# Mutations at the interface between a nanobody and an MmyB-like protein

The target is an MmyB-like transcription regulator ligand binding domain-containing protein.

Target sequence: MSDWRTYLQDQPSKALQEIGERDPALFAQVTNALTRLDGSSGEPVDEWGDLRNVVLAPGVTGELFVHPDADPPSVDVLRIVWLSLS

Starting nanobody, numbered sequentially along the chain: QVQLVETGGGLVQPGGSLRLSCTASGFTFSIYVMNWVRQAPGKGLEWLSRILNNGSYTKYADSVKGRFTISRDNAKNTLYLQMNSLQPDDTAVYFCARHDVNLINPGTATFSWGQGTQVTVSS

Backbone model:
């Protein structure tokens, strides 16, 4: 059983709040995806392999920092990008 | 308009030190992961260092580890590179780079770049 911890920084927290206000079904998809994050999540974006991009839901992408050496191991969600149509 | 402006380059003798600055505007600096990258004459880009948006974690390429220090001041929208014990092989144009999200191909790294600052290490 995974014991990874997921932490949201300020911008992702605000993005989730806005999604929840405008599209509750999308909010449920994004929050379910966030609960499943672990050290294998997302695609590496640089040579160090701990900075990742992940699709959280259609039109919603997260930027992650994966820290397997933390105690407990953790995923920090640094940014959420939501392609809102307006 | 996103702008990244590097300053602080120049001519220095081997063993010397320089501090590079990168001033950011046109975006919320404090939510972006930032990097320093360099390009020596006739060579490809070399990734030097990365710092997370809140400054809590840093990484360095082996070629500069122990000599270079990345830092940021989010209140001043400024990224720094302190370079010590400079060697002729450090001669290059130095760029600060912002990690971007590629919404078309999310697994592909994309960056916004400054224009660079020249560092020349020569006796």
């Amino acid at each position: 059983m995974s014991d990874w911890r997921t932490y949201l920084q300020d911008q992702p927290s605000k993005a989730l709040q806005e999604i929840g206000e405008r599209d509750p079904a999308l909010f449920a998809q994004v929050t379910n995806a966030l609960t499943r994050l672990d050290g294998s999540s997302g695609e590496p974006v640089d040579e160090w392999g701990d900075l990742r991009n992940v699709v959280l839901a259609p039109g919603v992408t997260g930027e992650l920092f994966v820290h397997p050496d933390a105690d407990p191991p953790s995923v920090d969600v640094l940014r959420i990008v939501w392609l809102s149509l307006s | 308009q996103v702008q990244l402006v590097e300053t602080g380059g120049g001519l220095v003798q081997p063993g010397g030190s320089l501090r590079l600055s990168c001033t950011a505007s046109g975006f919320t600096f404090s939510i972006y992961v930032m990097n320093w990258v360099r390009q020596a004459p006739g060579k490809g880009l070399e990734w030097l260092s990365r710092i997370l948006n809140n400054g809590s974690y840093t990484k360095y390429a082996d070629s500069v580890k122990g000599r270079f220090t990345i830092s940021r001041d989010n209140a001043k929208n400024t990224l720094y590179l302190q370079m010590n014990s400079l060697q002729p092989d450090d001669t290059a144009v130095y760029f600060c780079a912002r990690h971007d999200v590629n919404l078309i191909n999310p697994g592909t790294a994309t960056f916004s770049w400054g224009q660079g600052t020249q560092v020349t290490v020569s006796s």

All structures and effects on binding described here come from computation, not from experiment.

## The CDR1 and CDR2 contacts

In round 1, when arginine in place of Tyr32 and phenylalanine in place of Tyr57 are introduced into the starting design, predicted binding holds about steady. In CDR1, Tyr32 rests against target Arg79 and hydrogen bonds to it. Arginine keeps the contact but loses the bond and brings two positive charges together. In CDR2, Phe57 still lies against target Phe65 and His67 but, lacking the hydroxyl, makes no hydrogen bond to His67.

Elsewhere, binder Arg50 gains contact with target Phe65, and binder His99 reaches and hydrogen bonds to target Glu63, which may offset the losses. The starting design remains the current lead.

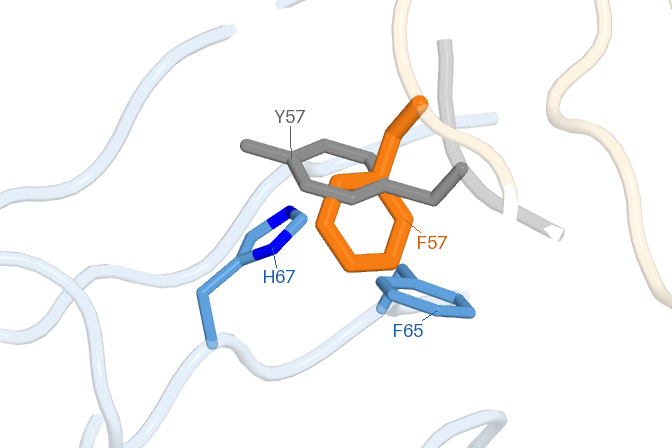
Phenylalanine in place of Tyr57 near target Phe65 and His67, with the old side chain gray, the new one orange and target residues blue. Dashes in these pictures mark polar contacts in a single prediction; some don't hold up in repeat predictions, and the text doesn't count them.

If the binder takes on tryptophan in place of Arg50, leucine in place of His99, glutamine in place of Pro106 and isoleucine in place of Phe111, as in round 2, its engagement with the target will likely be impaired. In the current lead, Arg50 of CDR2 forms salt bridges with target Asp46 and Asp50 while lying along target Trp48 and Leu51. A neutral indole cannot replace that charge pairing. This is a plausible cost, but the variant cannot be placed reliably on the target, and the CDR3 mutations may also contribute.

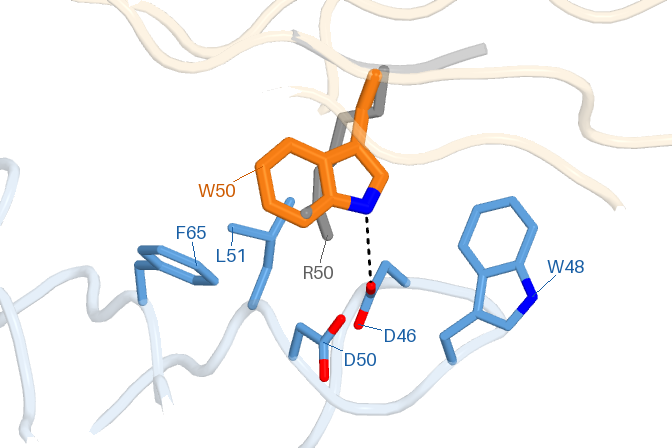
Tryptophan in place of Arg50, with target Asp46, Trp48, Asp50, Leu51 and Phe65.

The round 3 mutations, tyrosine in place of Val33, arginine in place of Asn53, histidine in place of Asn54 and tyrosine in place of Leu103, compromise predicted affinity. Binder Val33 normally meets target Leu51, binder Leu103 meets target Val81 and Leu83, and binder Asn53 hydrogen bonds to target Gln9. Larger side chains might crowd these aliphatic contacts and disturb the bond, although no dependable model of the new complex emerges.

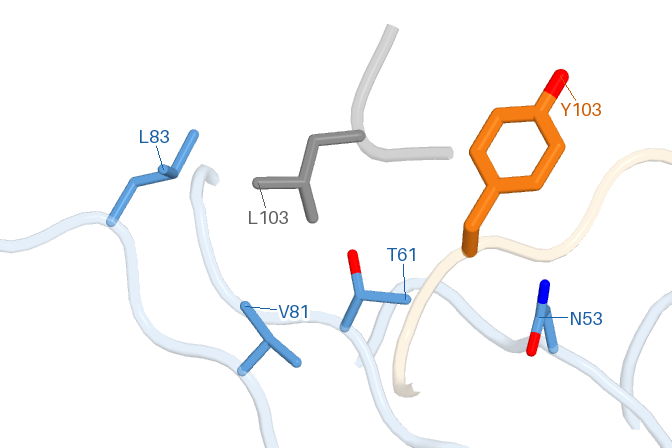
Tyrosine in place of Leu103, superimposed on the earlier design's pose, with target Asn53, Thr61, Val81 and Leu83.

## CDR3 and the target's strands

When isoleucine in place of His99 and valine in place of Leu103 enter the current lead in round 4, predicted binding declines. Both original residues contact the target's strands, His99 at Leu51 and Leu103 at Val81. The replacements are hydrophobic but branch close to the backbone, so shape and reach may matter alongside hydrophobicity. Their own contacts remain uncertain.

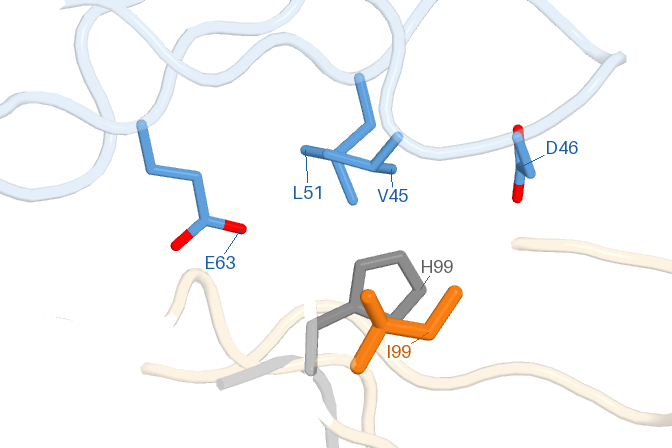
Isoleucine in place of His99, with target Val45, Asp46, Leu51 and Glu63.

If the binder adopts threonine in place of Leu52, aspartate in place of Tyr57, tyrosine in place of Val101 and aspartate in place of Leu103 in round 5, its engagement is expected to weaken. Binder Leu52 and Tyr57 ordinarily cover target Phe65, while binder Val101 and Leu103 share target Val81. The variant has no well-defined binding mode, but burying carboxylates against either nonpolar patch would probably be costly, because they must shed water.

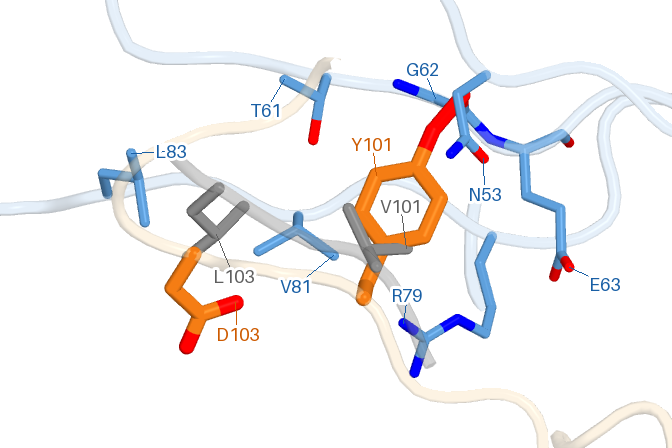
Tyrosine in place of Val101 and aspartate in place of Leu103, with target residues including Thr61, Glu63, Val81 and Leu83.

In round 6, isoleucine in place of Val33, proline in place of Val101, threonine in place of Leu103 and proline in place of Ala109 together lower predicted affinity. In the current lead, Val101 sits against target Thr61 and Val81, and Ala109 against target Val45. Prolines restrict the backbone and could reshape CDR3, while threonine offers less nonpolar surface than leucine. The modelled complex is too uncertain to test either idea.

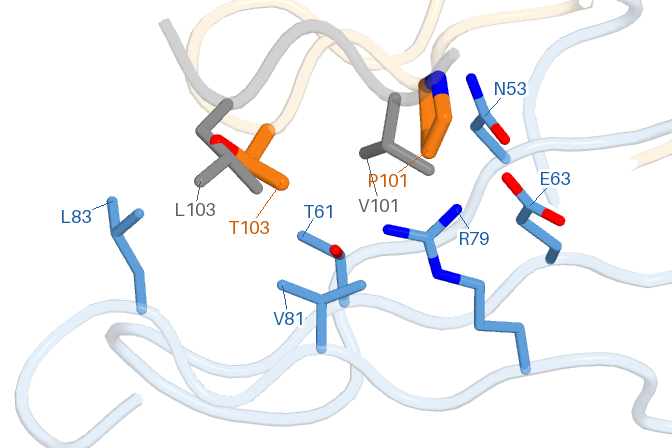
Proline in place of Val101 and threonine in place of Leu103, with target residues including Thr61, Val81 and Leu83.

When round 7 introduces threonine in place of Asn53, tyrosine in place of Asn54, threonine in place of Tyr57 and valine in place of Pro106, computed binding declines. Binder Pro106 leans on target Val55, and its backbone hydrogen bonds to the target's own Asn53. Losing the proline ring may loosen this arrangement, and the CDR2 mutations put contacts with target Gln9, Phe65 and His67 at risk. Where the variant would sit is unresolved, and the starting design is still the current lead.

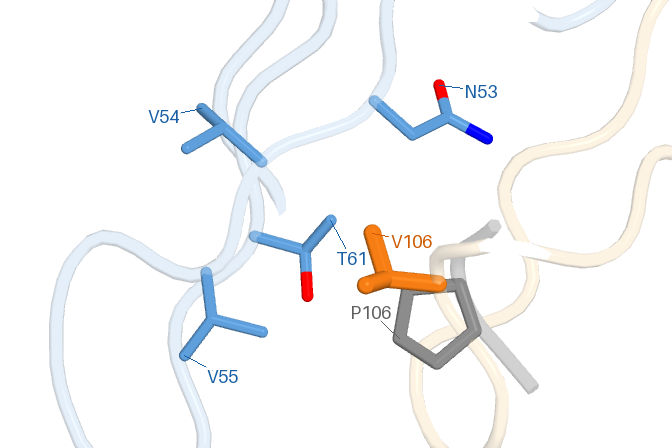
Valine in place of Pro106, with target Asn53, Val54, Val55 and Thr61.

## The surface around target Trp48, Asp50 and Phe65

If the binder takes on asparagine in place of Ile31, tryptophan in place of Lys59, valine in place of Thr108 and tyrosine in place of Phe111, as in round 8, its engagement is predicted to be greatly enhanced. Lys59 of CDR2 touches only target Trp48. Trp59 keeps that contact, extends to target Asp50 and Phe65, and hydrogen bonds to Asp50. An indole suits this mixed site, offering a broad face to aromatic neighbors and an NH donor to an acceptor.

Binder Asn31 retains the contact with target Gln11, while Val108 only grazes target Asn53, and Tyr111 brushes target Val45 and Asp46. Binder His99 also gains a hydrogen bond to target Glu63, as it does without net benefit in round 1. Trp59 is thus the likeliest contributor, though this round does not isolate it. All four mutations are carried forward into the current lead.

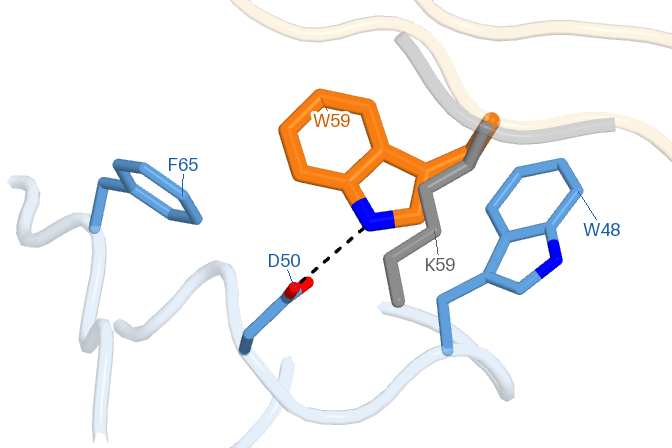
Tryptophan in place of Lys59, with target Trp48, Asp50 and Phe65.

The round 9 mutations, lysine in place of Arg50, phenylalanine in place of Leu103, lysine in place of Val108 and histidine in place of Tyr111, severely compromise predicted affinity. Lysine keeps the charge at position 50, but its amine may not span target Asp46 and Asp50 as arginine's broad guanidinium group does. Phenylalanine may also fit poorly beside target Val81. Without a trustworthy structure, these effects cannot be separated from those of the peripheral mutations.

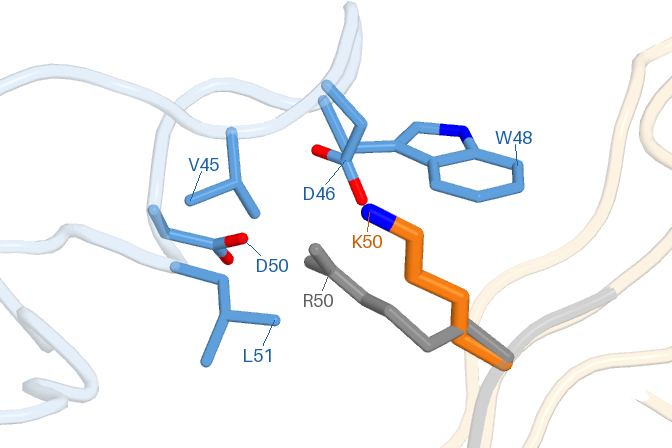
Lysine in place of Arg50, superimposed on the earlier design's pose, with target Val45, Asp46, Trp48, Asp50 and Leu51.

When tryptophan in place of Tyr57 and methionine in place of Trp59 are introduced in round 10, predicted binding falls sharply. Tyr57 contacts only target Phe65 in the current lead, and Trp57 adds target His67. Met59, however, retains only target Trp48, giving up Phe65 and the hydrogen bond to Asp50. A larger ring at position 57 apparently cannot make up for the indole at 59.

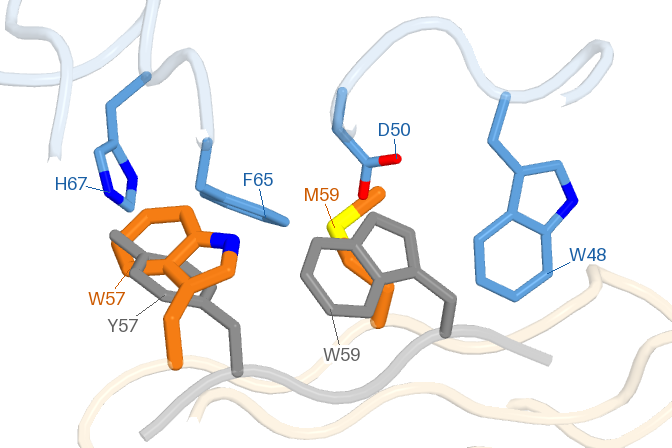
Methionine in place of Trp59 and tryptophan in place of Tyr57, with target Trp48, Asp50, Phe65 and His67.

If the binder receives valine in place of Asn53 and isoleucine in place of Trp59 in round 11, its engagement is expected to be strongly impaired. Ile59, like methionine, reaches only target Trp48, suggesting that hydrophobicity alone is insufficient here. Val53 also loses the hydrogen bond to target Gln9 and scarcely meets that residue, so both mutations may share the cost.

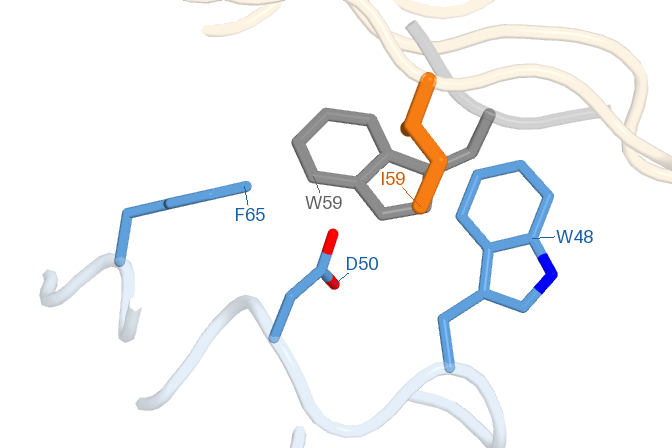
Isoleucine in place of Trp59, with target Trp48, Asp50 and Phe65.

In round 12, lysine in place of Trp59, proline in place of Val101, aspartate in place of Asn102 and phenylalanine in place of Tyr111 greatly reduce predicted affinity. The variant's placement is uncertain. Restoring lysine presumably forfeits the indole's contacts with target Asp50 and Phe65, and proline may disturb CDR3 where Val101 meets target Thr61, Glu63 and Val81. The round 8 design remains the current lead.

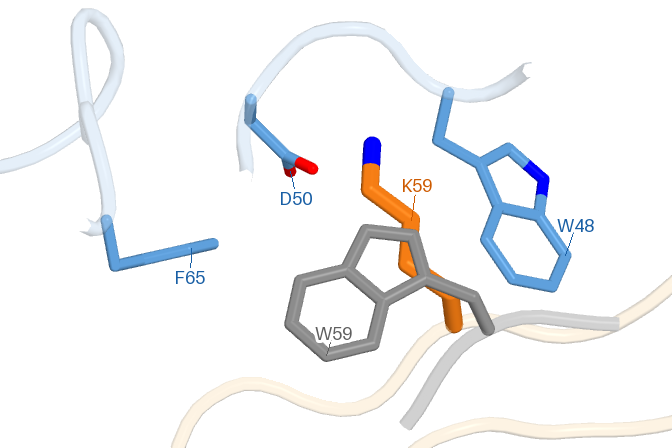
Lysine in place of Trp59, with target Trp48, Asp50 and Phe65.

## CDR3 positions 99 to 104

When aspartate in place of Asn102 and leucine in place of Ile104 are introduced in round 13, predicted binding improves. Neither position touches the target consistently, before or after mutation, so the contacts do not explain the gain. An effect on loop conformation or overall charge is possible, but neither mutation is tested alone. Both are carried forward into the current lead.

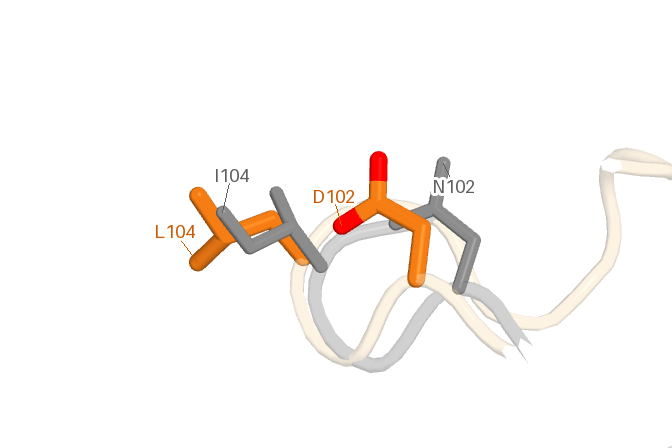
Aspartate in place of Asn102 and leucine in place of Ile104, with no target residue near enough to be drawn.

If the binder takes on glutamine in place of His99 and proline in place of Val101 in round 14, its modelled engagement is severely impaired. In the current lead, His99 lies against target Val45 and Leu51, and Val101 against target Thr61 and Val81. Flexible glutamine may cover its patch less well than a flat ring, although no reliable geometry is available. Every variant with Pro101 fares worse, consistent with backbone strain, but each also carries other mutations.

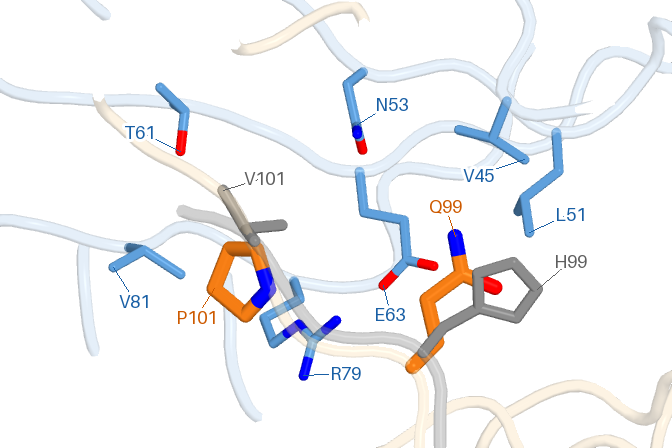
Glutamine in place of His99 and proline in place of Val101, with target residues including Val45, Leu51, Thr61 and Val81.

## Contacts with target Phe65, Arg79 and Val81

The round 15 mutations, tryptophan in place of Tyr32 and histidine in place of Tyr57, sharply reduce predicted affinity. These tyrosines rest on target Arg79 and Phe65, respectively. Tryptophan may be too bulky at the first site, or histidine too small and polar at the second. The variant cannot be positioned with confidence, so both explanations are tentative.

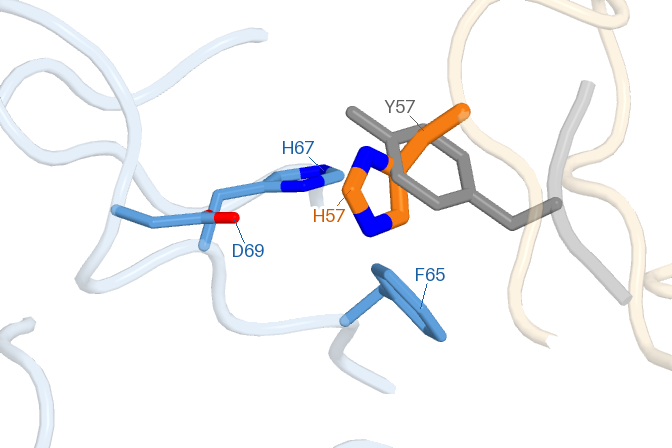
Histidine in place of Tyr57, with target Phe65, His67 and Asp69.

When alanine in place of Tyr57 and valine in place of Leu103 enter the current lead in round 16, predicted binding declines steeply. Alanine loses the contact with target Phe65 and finds no stable alternative. Val103 keeps target Val81 and Leu83 but exchanges Trp82 for Gly59, while binder Leu104 gains contact with target Leu83. The new contacts apparently do not compensate for removing the ring and shortening the leucine.

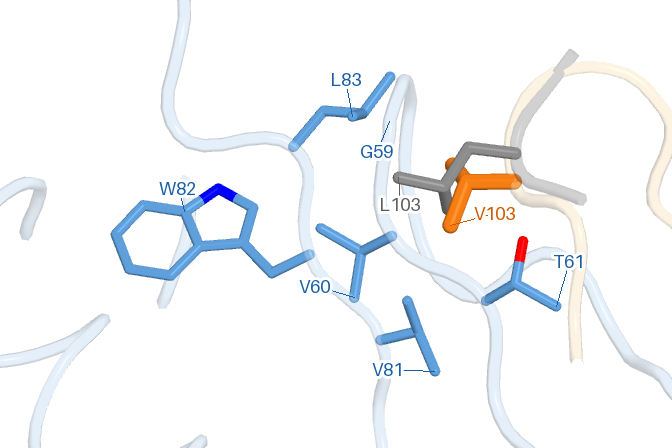
Valine in place of Leu103, with target Gly59, Val60, Thr61, Val81, Trp82 and Leu83.

## The interface as a whole

The best design is that of round 13. It carries Asn31, Trp59, Asp102, Leu104, Val108 and Tyr111, and is predicted to bind far better than the starting nanobody, with moderate confidence in the modelled interface.

Final sequence: QVQLVETGGGLVQPGGSLRLSCTASGFTFSNYVMNWVRQAPGKGLEWLSRILNNGSYTWYADSVKGRFTISRDNAKNTLYLQMNSLQPDDTAVYFCARHDVDLLNPGVATYSWGQGTQVTVSS

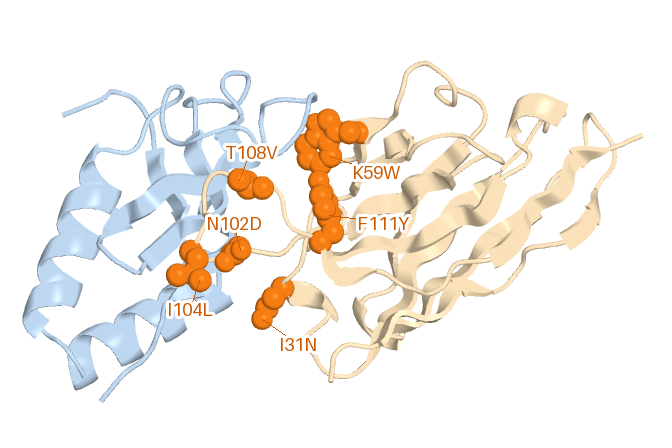
The final complex, with the target pale blue, the binder pale orange and side chains that differ from the start as orange spheres.

The predictions favor a CDR2 that combines charge pairing with aromatic surface. This means arginine at 50 for target Asp46 and Asp50, tryptophan at 59 for target Trp48, Asp50 and Phe65, and leucine at 52 with a tyrosine-like ring at 57 over target Phe65. Binder Asn53 supplies a hydrogen bond to target Gln9, while Tyr32 and Val33 of CDR1 cover target Arg79 and Leu51.

In CDR3, they favor keeping His99 and Ala109 beside target Val45, and the nonpolar Val101, Leu103 and Pro106 along the strand surface around target Val55, Thr61 and Val81. The pair of Asp102 and Leu104 is also favored, despite making no steady contact.

The predictions disfavor replacing Arg50, Trp59 or Leu103, placing small or strongly polar residues at 57, and putting proline at 101. Because every round combines mutations, these preferences for individual positions remain inferences.